# Mutating a nanobody against a bacterial RNA methyltransferase

The target was a bacterial RNA methyltransferase, possibly a single domain of it.

Target sequence: MAYAENDGQRIRDALGDRDDVEEKGMFGGLCFMVRGHMAVGLTAAELMVRVGPDAWEAALAEPFARQMDFTGKSMKGFVYVDPAGWSAKKDLAKWVACGVAHAEKLADED

Starting nanobody, numbered sequentially: QVQLVESGGGLVQPGRSLRLSCAASGYDIRGLFLAWYRQAPGKQRELVASITDEGTTNYADSVKGRFTISRDNGKNTVYLQMNSLKPEDTAVYYCNVIFFDYWGQGTQVTVSS

A model of the two together, with the target as the first chain:
Amino acid sequence: MAYAENDGQRIRDALGDRDDVEEKGMFGGLCFMVRGHMAVGLTAAELMVRVGPDAWEAALAEPFARQMDFTGKSMKGFVYVDPAGWSAKKDLAKWVACGVAHAEKLADED
Amino acid sequence: QVQLVESGGGLVQPGRSLRLSCAASGYDIRGLFLAWYRQAPGKQRELVASITDEGTTNYADSVKGRFTISRDNGKNTVYLQMNSLKPEDTAVYYCNVIFFDYWGQGTQVTVSS
Repeated sequence: MAYAENDGQRIRDALGDRDDVEEKGMFGGLCFMVRGHMAVGLTAAELMVRVGPDAWEAALAEPFARQMDFTGKSMKGFVYVDPAGWSAKKDLAKWVACGVAHAEKLADED
Repeated sequence: QVQLVESGGGLVQPGRSLRLSCAASGYDIRGLFLAWYRQAPGKQRELVASITDEGTTNYADSVKGRFTISRDNGKNTVYLQMNSLKPEDTAVYYCNVIFFDYWGQGTQVTVSS
């Protein structure tokens, strides 16, 4: 099931006027790349945020956040956030900022 | 639009090797996480190996030490080197961009005992 176009626009709005963002859309998902690194992604059911290993434990403690698991293995540094966790504009902006911050950190280390 | 095309499968005897390729077109795989999954008849798809944008790899316990995932961003391709193949490795192998639920047609690997 594909992501909602309005949800994608909400993420674009939260990212603001940046010239270092690339959108990669495929197969019903949408991923926002910041300086070549995955920052935030969107499916029909979840927001994916790359918070990084240092922020991971704190991010998982947030309401509606959960581990991103693939076949029983957690992806350290990533969280899924259920829709209730980003339904408010301010909550979405917080999660987008987390993903952007980590992507910028990775780019600085390149 | 985006295509992921798996190749390199076949019928081999136990103990032999195969190298699978997954060529991406329509999209640049840089910055993305890639994986190989497999599905044997009557079983659920399972993760075999994954590789991050930074080259960090992860493997299912059943293949660790025998299989190697790698990527060549310049060729927009991800590989799975499968050594010491066993009959239990028989499955259709799919490549996948992690996070996105896209499954190509796959490539059949059959290890005949």

All structures and outcomes here were computed, and none was measured.

## Step 1: E54F, V97I and Y102I

The nanobody's E54 (CDR2) rested against target L106, while in CDR3, V97 grazed target M26 and Y102 lay against target F27. Together, the mutations were predicted to weaken binding greatly. No reliable pose emerged to show why, and the starting design remained the baseline.

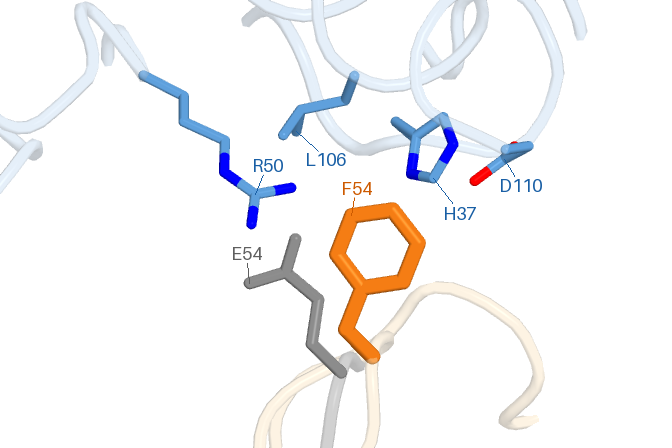
E54F near target H37, R50, L106 and D110, with the old side chain gray, the new one orange and target residues blue. The close-ups each come from a single predicted structure, whose polar contacts are dashed; the discussion ignores those that don't recur across predictions.

## Step 2: L32D and E54M

L32 (CDR1) packed against target K24 and M33, and E54 against target L106. Following these mutations, the modelled complex was far less stable, with no dependable pose. Putting a charge against methionine may have been costly.

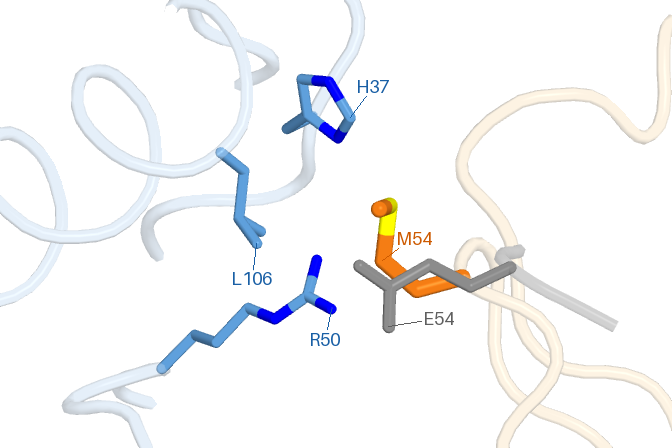
E54M with target H37, R50 and L106.

## Step 3: R30N and N58D

R30 (CDR1) only brushed target K24, as N58 (CDR2) did target K73. For this pair, the model expected binding to rise, and it became the baseline.

D58 formed a salt bridge with K73. The backbone of N30 hydrogen-bonded to K24, which also gained a salt bridge with the nanobody's D28. Removing a positive charge near one lysine and adding a negative charge near the other plausibly both helped.

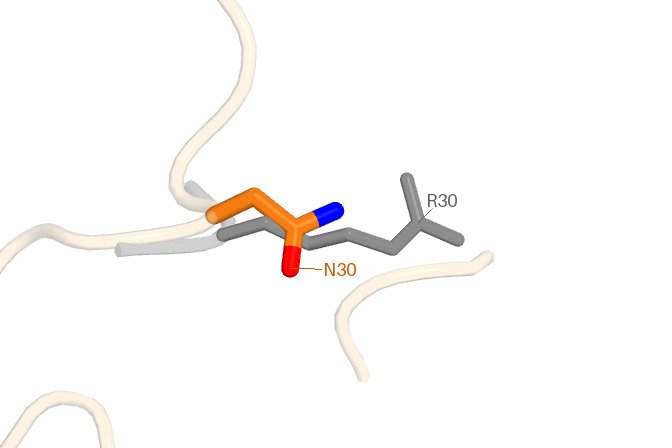
R30N, with no target residue close enough to be drawn.

## Step 4: F33L and F100I

F33 (CDR1) contacted target M38, R50, M75 and F78, and F100 (CDR3) lay along target M26, F27, G29, L30 and C31. Under these mutations, predicted binding was better, and both entered the baseline.

L33 kept M38 and F78, while I100 met M26, G28 and G29. Elsewhere, the nanobody's Y37 reached target F70 and its D53 hydrogen-bonded to target H37, although some packing on target F27 was lost. Smaller hydrophobic side chains may have let the surfaces settle together more comfortably.

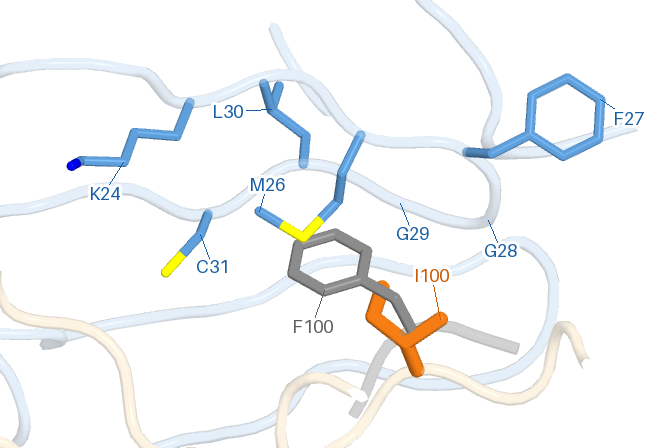
F100I beside target K24 and the stretch from M26 to C31.

## Step 5: L32R and E54W

L32 now nestled among target K24, M26, C31, M33 and M38, whereas E54 scarcely reached target L106. The mutations sharply weakened predicted binding and were dropped. No reliable pose was found, but arginine would probably suit this sulfur-rich, nonpolar patch poorly, especially beside a lysine.

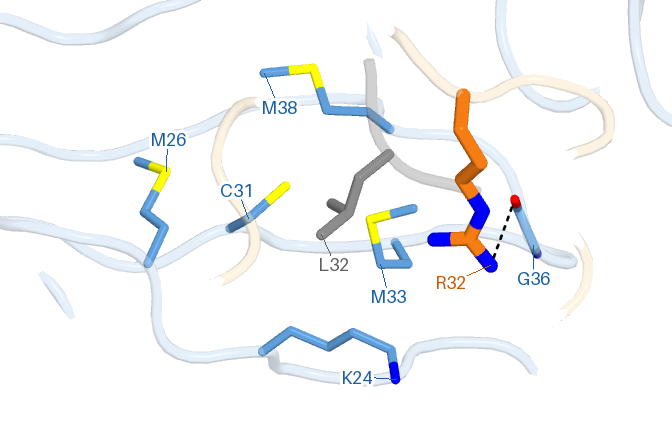
L32R among target K24, M26, C31, M33 and M38.

## Step 6: D53P and I98V

D53 (CDR2) hydrogen-bonded to target H37 and paired with target R50, while I98 (CDR3) touched target M68 and M75. Following the mutations, the predicted complex was less stable than the baseline.

P53 made no lasting contact, and V98 kept only M75. Proline cannot supply a carboxylate's polar bonds and valine is shorter than isoleucine, so either could have contributed.

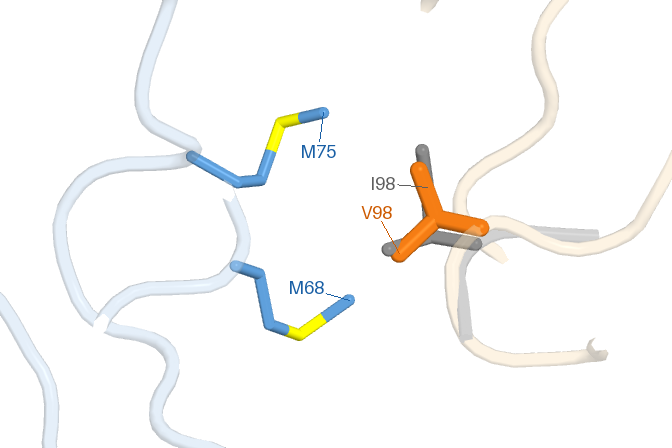
I98V with target M68 and M75.

## Step 7: F99I and Y102L

F99 (CDR3) sat among target C31, M38, G41, T43, M48 and Y80, with a backbone hydrogen bond to Y80. Y102 leaned on target F27. The model expected binding to fall, so the baseline stood.

I99 kept most of those neighbors and added M68, but lost M38 and the hydrogen bond. L102 left F27 and only skimmed M26. The pocket at 99 may have been better filled by a ring.

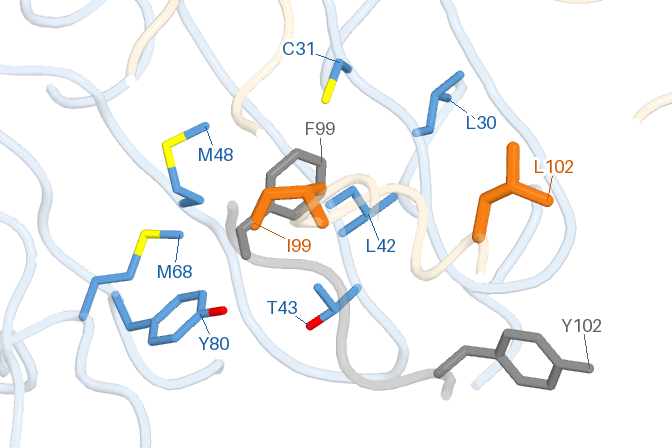
F99I and Y102L, with target C31, T43, M48, M68 and Y80 among the residues drawn.

## Step 8: G31F and Y102W

G31 (CDR1) lightly touched target M33, G36, H37 and M38, and Y102 rested on target F27. Under these mutations, modelled binding was far worse, and neither was kept.

F31 met G36 and H37, but W102 found no steady partner. The nanobody shifted, breaking its D28 backbone bond to target K24. A ring in place of glycine may have pushed CDR1 out of position.

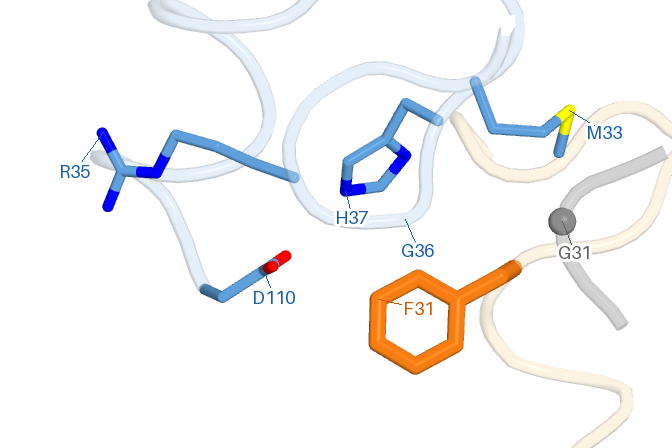
G31F near target M33, R35, G36 and H37.

## Step 9: I29S and L32N

In CDR1, I29 grazed target K24, and L32 occupied the patch around target M26, M33 and M38. The mutations were predicted to weaken binding severely, leaving the baseline unchanged.

S29 had no stable contact, N32 hardly reached M33, and the pose moved. Making both side chains polar probably removed hydrophobic support for the loop.

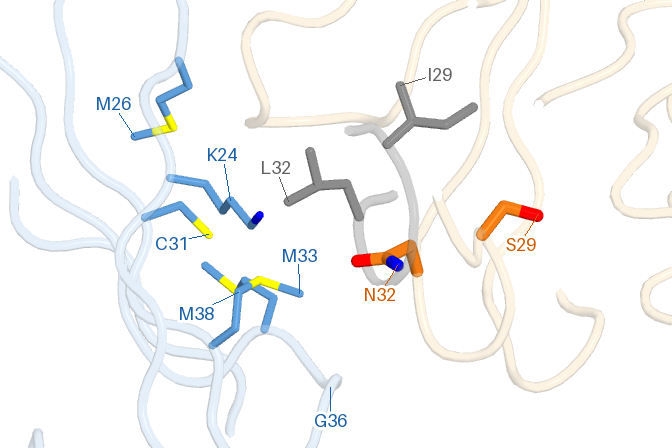
L32N and I29S with target K24, M26, C31, M33 and M38.

## Step 10: Y27F, L33F and D58E

Y27 (CDR1) touched target M26, L33 touched target M38 and F78, and D58 paired with target K73. Following these mutations, the modelled complex was less stable, and they were set aside.

Both new phenylalanines gained contacts, position 27 with target F27 and position 33 with target R50 and M75. E58, however, lost the salt bridge. Extra packing evidently did not ensure improvement, and the longer acid may have been misaligned with K73.

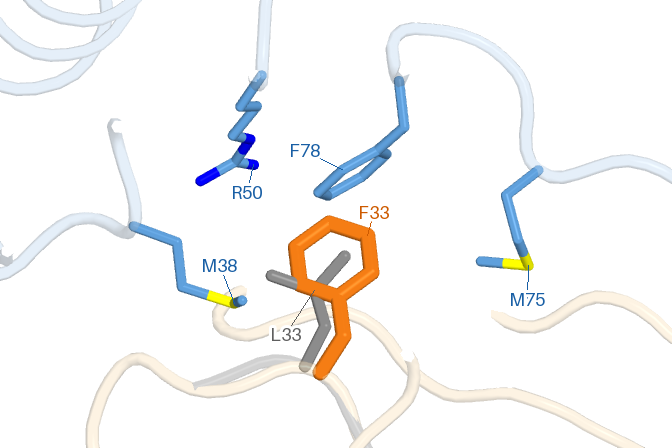
L33F with target M38, R50, M75 and F78.

## Step 11: S50R, D53K and D58E

In CDR2, S50 brushed target M75, D53 engaged target H37 and R50, and D58 paired with target K73. The model expected binding to fall steeply and gave no trustworthy pose, so the baseline stayed. Lysine at 53 would face the target's arginine, likely turning attraction into repulsion.

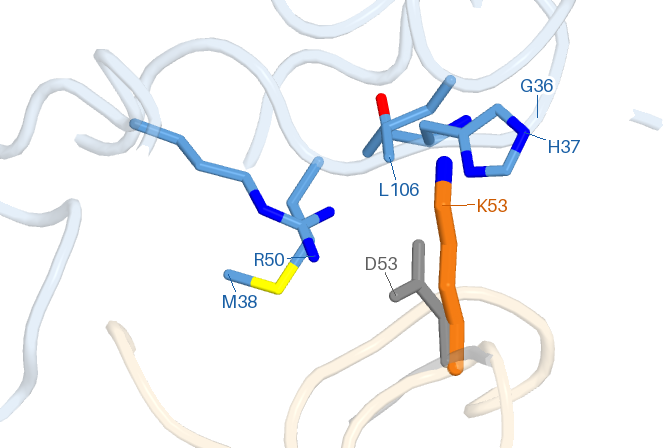
D53K, laid onto the earlier design's pose, near target H37, M38 and R50.

## Step 12: Y27N, E54D and Y102K

Y27 lay against target M26, E54 skimmed target L106, and Y102 contacted target F27. Under these mutations, predicted binding was better, and all were carried into the baseline.

N27 packed against target K24, D54 had no steady contact, and K102 touched target F27 and G28, presumably through its hydrocarbon stem. The nanobody's Q1 reached target G25 and M26, and its V2 formed a backbone hydrogen bond with G25. Removing the tyrosines may have made room for the N-terminus.

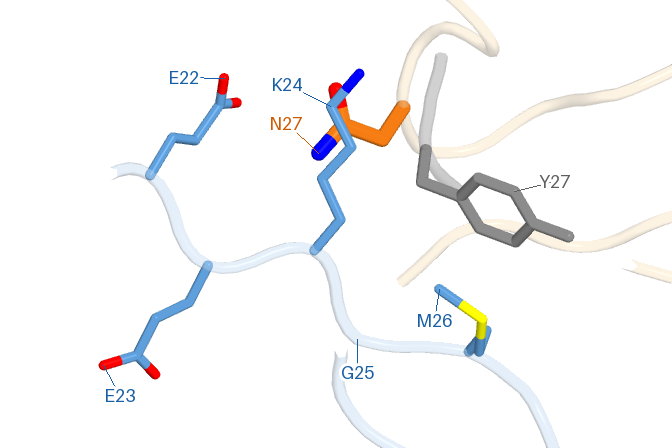
Y27N beside target E22, E23, K24, G25 and M26.

## Step 13: L32Y and V97I

L32 contacted target K24, M33 and M38, and V97 now packed against target M26. The mutations greatly weakened predicted binding and were not retained. With no reliable pose, crowding by the larger side chains was only a possible explanation.

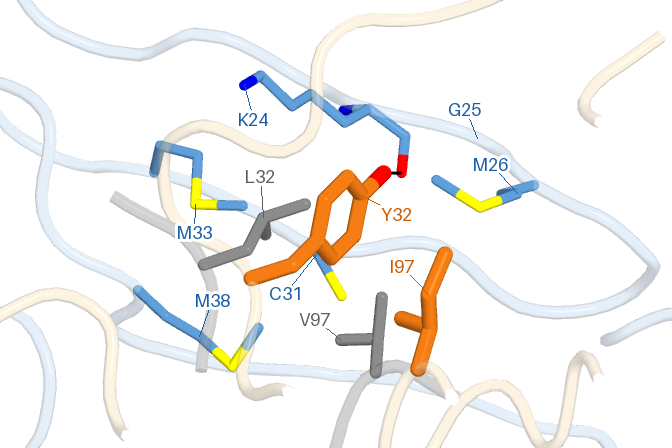
L32Y and V97I with target K24, M26, C31, M33 and M38.

## Step 14: D28E, L32Y and Y59F

D28 (CDR1) held target K24 through a salt bridge and a backbone bond. L32 touched target K24, M33 and M38, and the backbone of Y59 (CDR2) bonded to target K73. Following the mutations, the predicted complex was much less stable than the baseline.

Both backbone bonds survived, and Y32 added M26 and C31, but E28 lost the salt bridge. These contacts did not fully explain so large a drop.

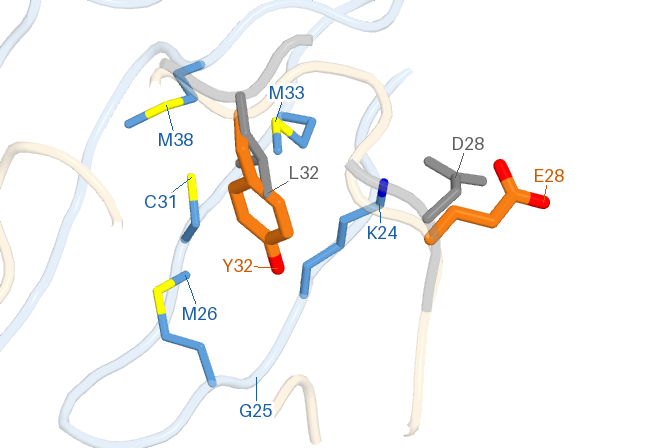
L32Y and D28E with target K24, M26, C31, M33 and M38.

## Step 15: S50Q and F99R

S50 grazed target M75, while F99 filled the pocket that included target C31, M38, M48, M68 and Y80. For this pair, the model expected binding to fall sharply, and the baseline was kept.

Q50 gained packing against target F70 and M75, but R99 retained only Y80, without the backbone bond. The largely nonpolar pocket probably could not accommodate a charge.

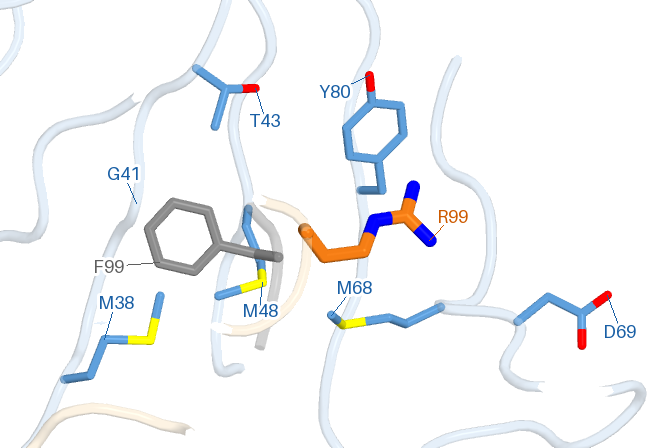
R99 in place of F99, near target M38, T43, M48, M68 and Y80.

## Step 16: D28S, L33H and K102S

D28 paired with target K24, L33 touched target M38 and F78, and K102 touched target F27 and G28. Under these mutations, predicted binding was essentially unaffected, and the baseline stayed.

S28 replaced the salt bridge with a hydrogen bond, H33 kept leucine's partners, and S102 still met F27, though the nanobody's D53 lost its salt bridge to target R50. These positions seemed tolerant, unless gains and losses cancelled.

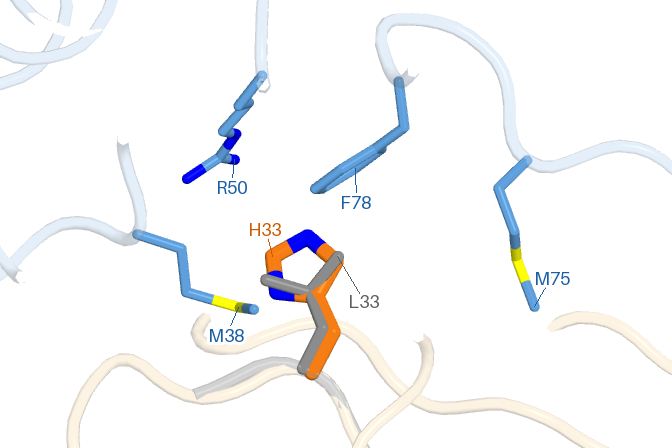
L33H with target M38, R50, M75 and F78.

## The final design

The best design came from step 12 and carried Y27N, R30N, F33L, E54D, N58D, F100I and Y102K. It was predicted to bind far better than the starting nanobody, with a confidently modelled interface.

Final sequence: QVQLVESGGGLVQPGRSLRLSCAASGNDINGLLLAWYRQAPGKQRELVASITDDGTTDYADSVKGRFTISRDNGKNTVYLQMNSLKPEDTAVYYCNVIFIDKWGQGTQVTVSS

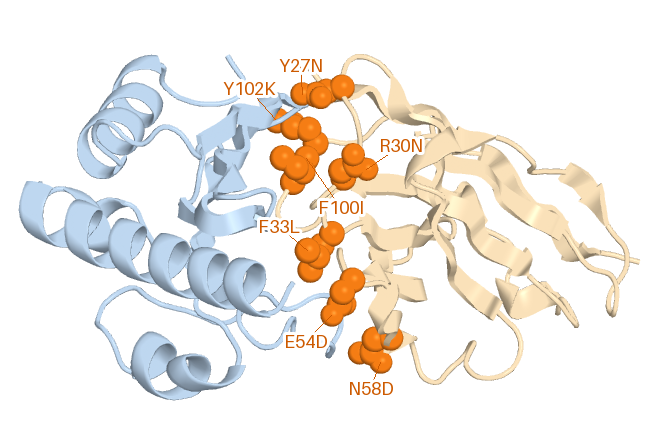
The final complex, with the target pale blue, the nanobody pale orange and side chains differing from the start as orange spheres.

## What this target wants from a binder

Mutations were always tested in groups, so preferences at single positions are inferences. The predictions favored a hydrophobic center: phenylalanine at nanobody position 99, in the pocket of target M38, M48 and Y80, and leucine at 32, against target M33 and M38. Every variant that changed either fared worse. Medium-sized nonpolar side chains at 33, 98 and 100 completed the packing, although histidine appeared tolerable at 33.

Around that center, the predictions favored aspartates at 28, 53 and 58, facing target K24, R50 and K73. Serine could apparently serve at 28, whereas glutamate lost the salt bridge at both 28 and 58. Positions 27 and 102 did not need aromatic rings.

The predictions argued against charge at 32 or 99, polar or aromatic replacements for L32, positive charge facing target R50, and bulk at 31. Large hydrophobic residues at 54 appeared only in much poorer designs, though other mutations could have been responsible.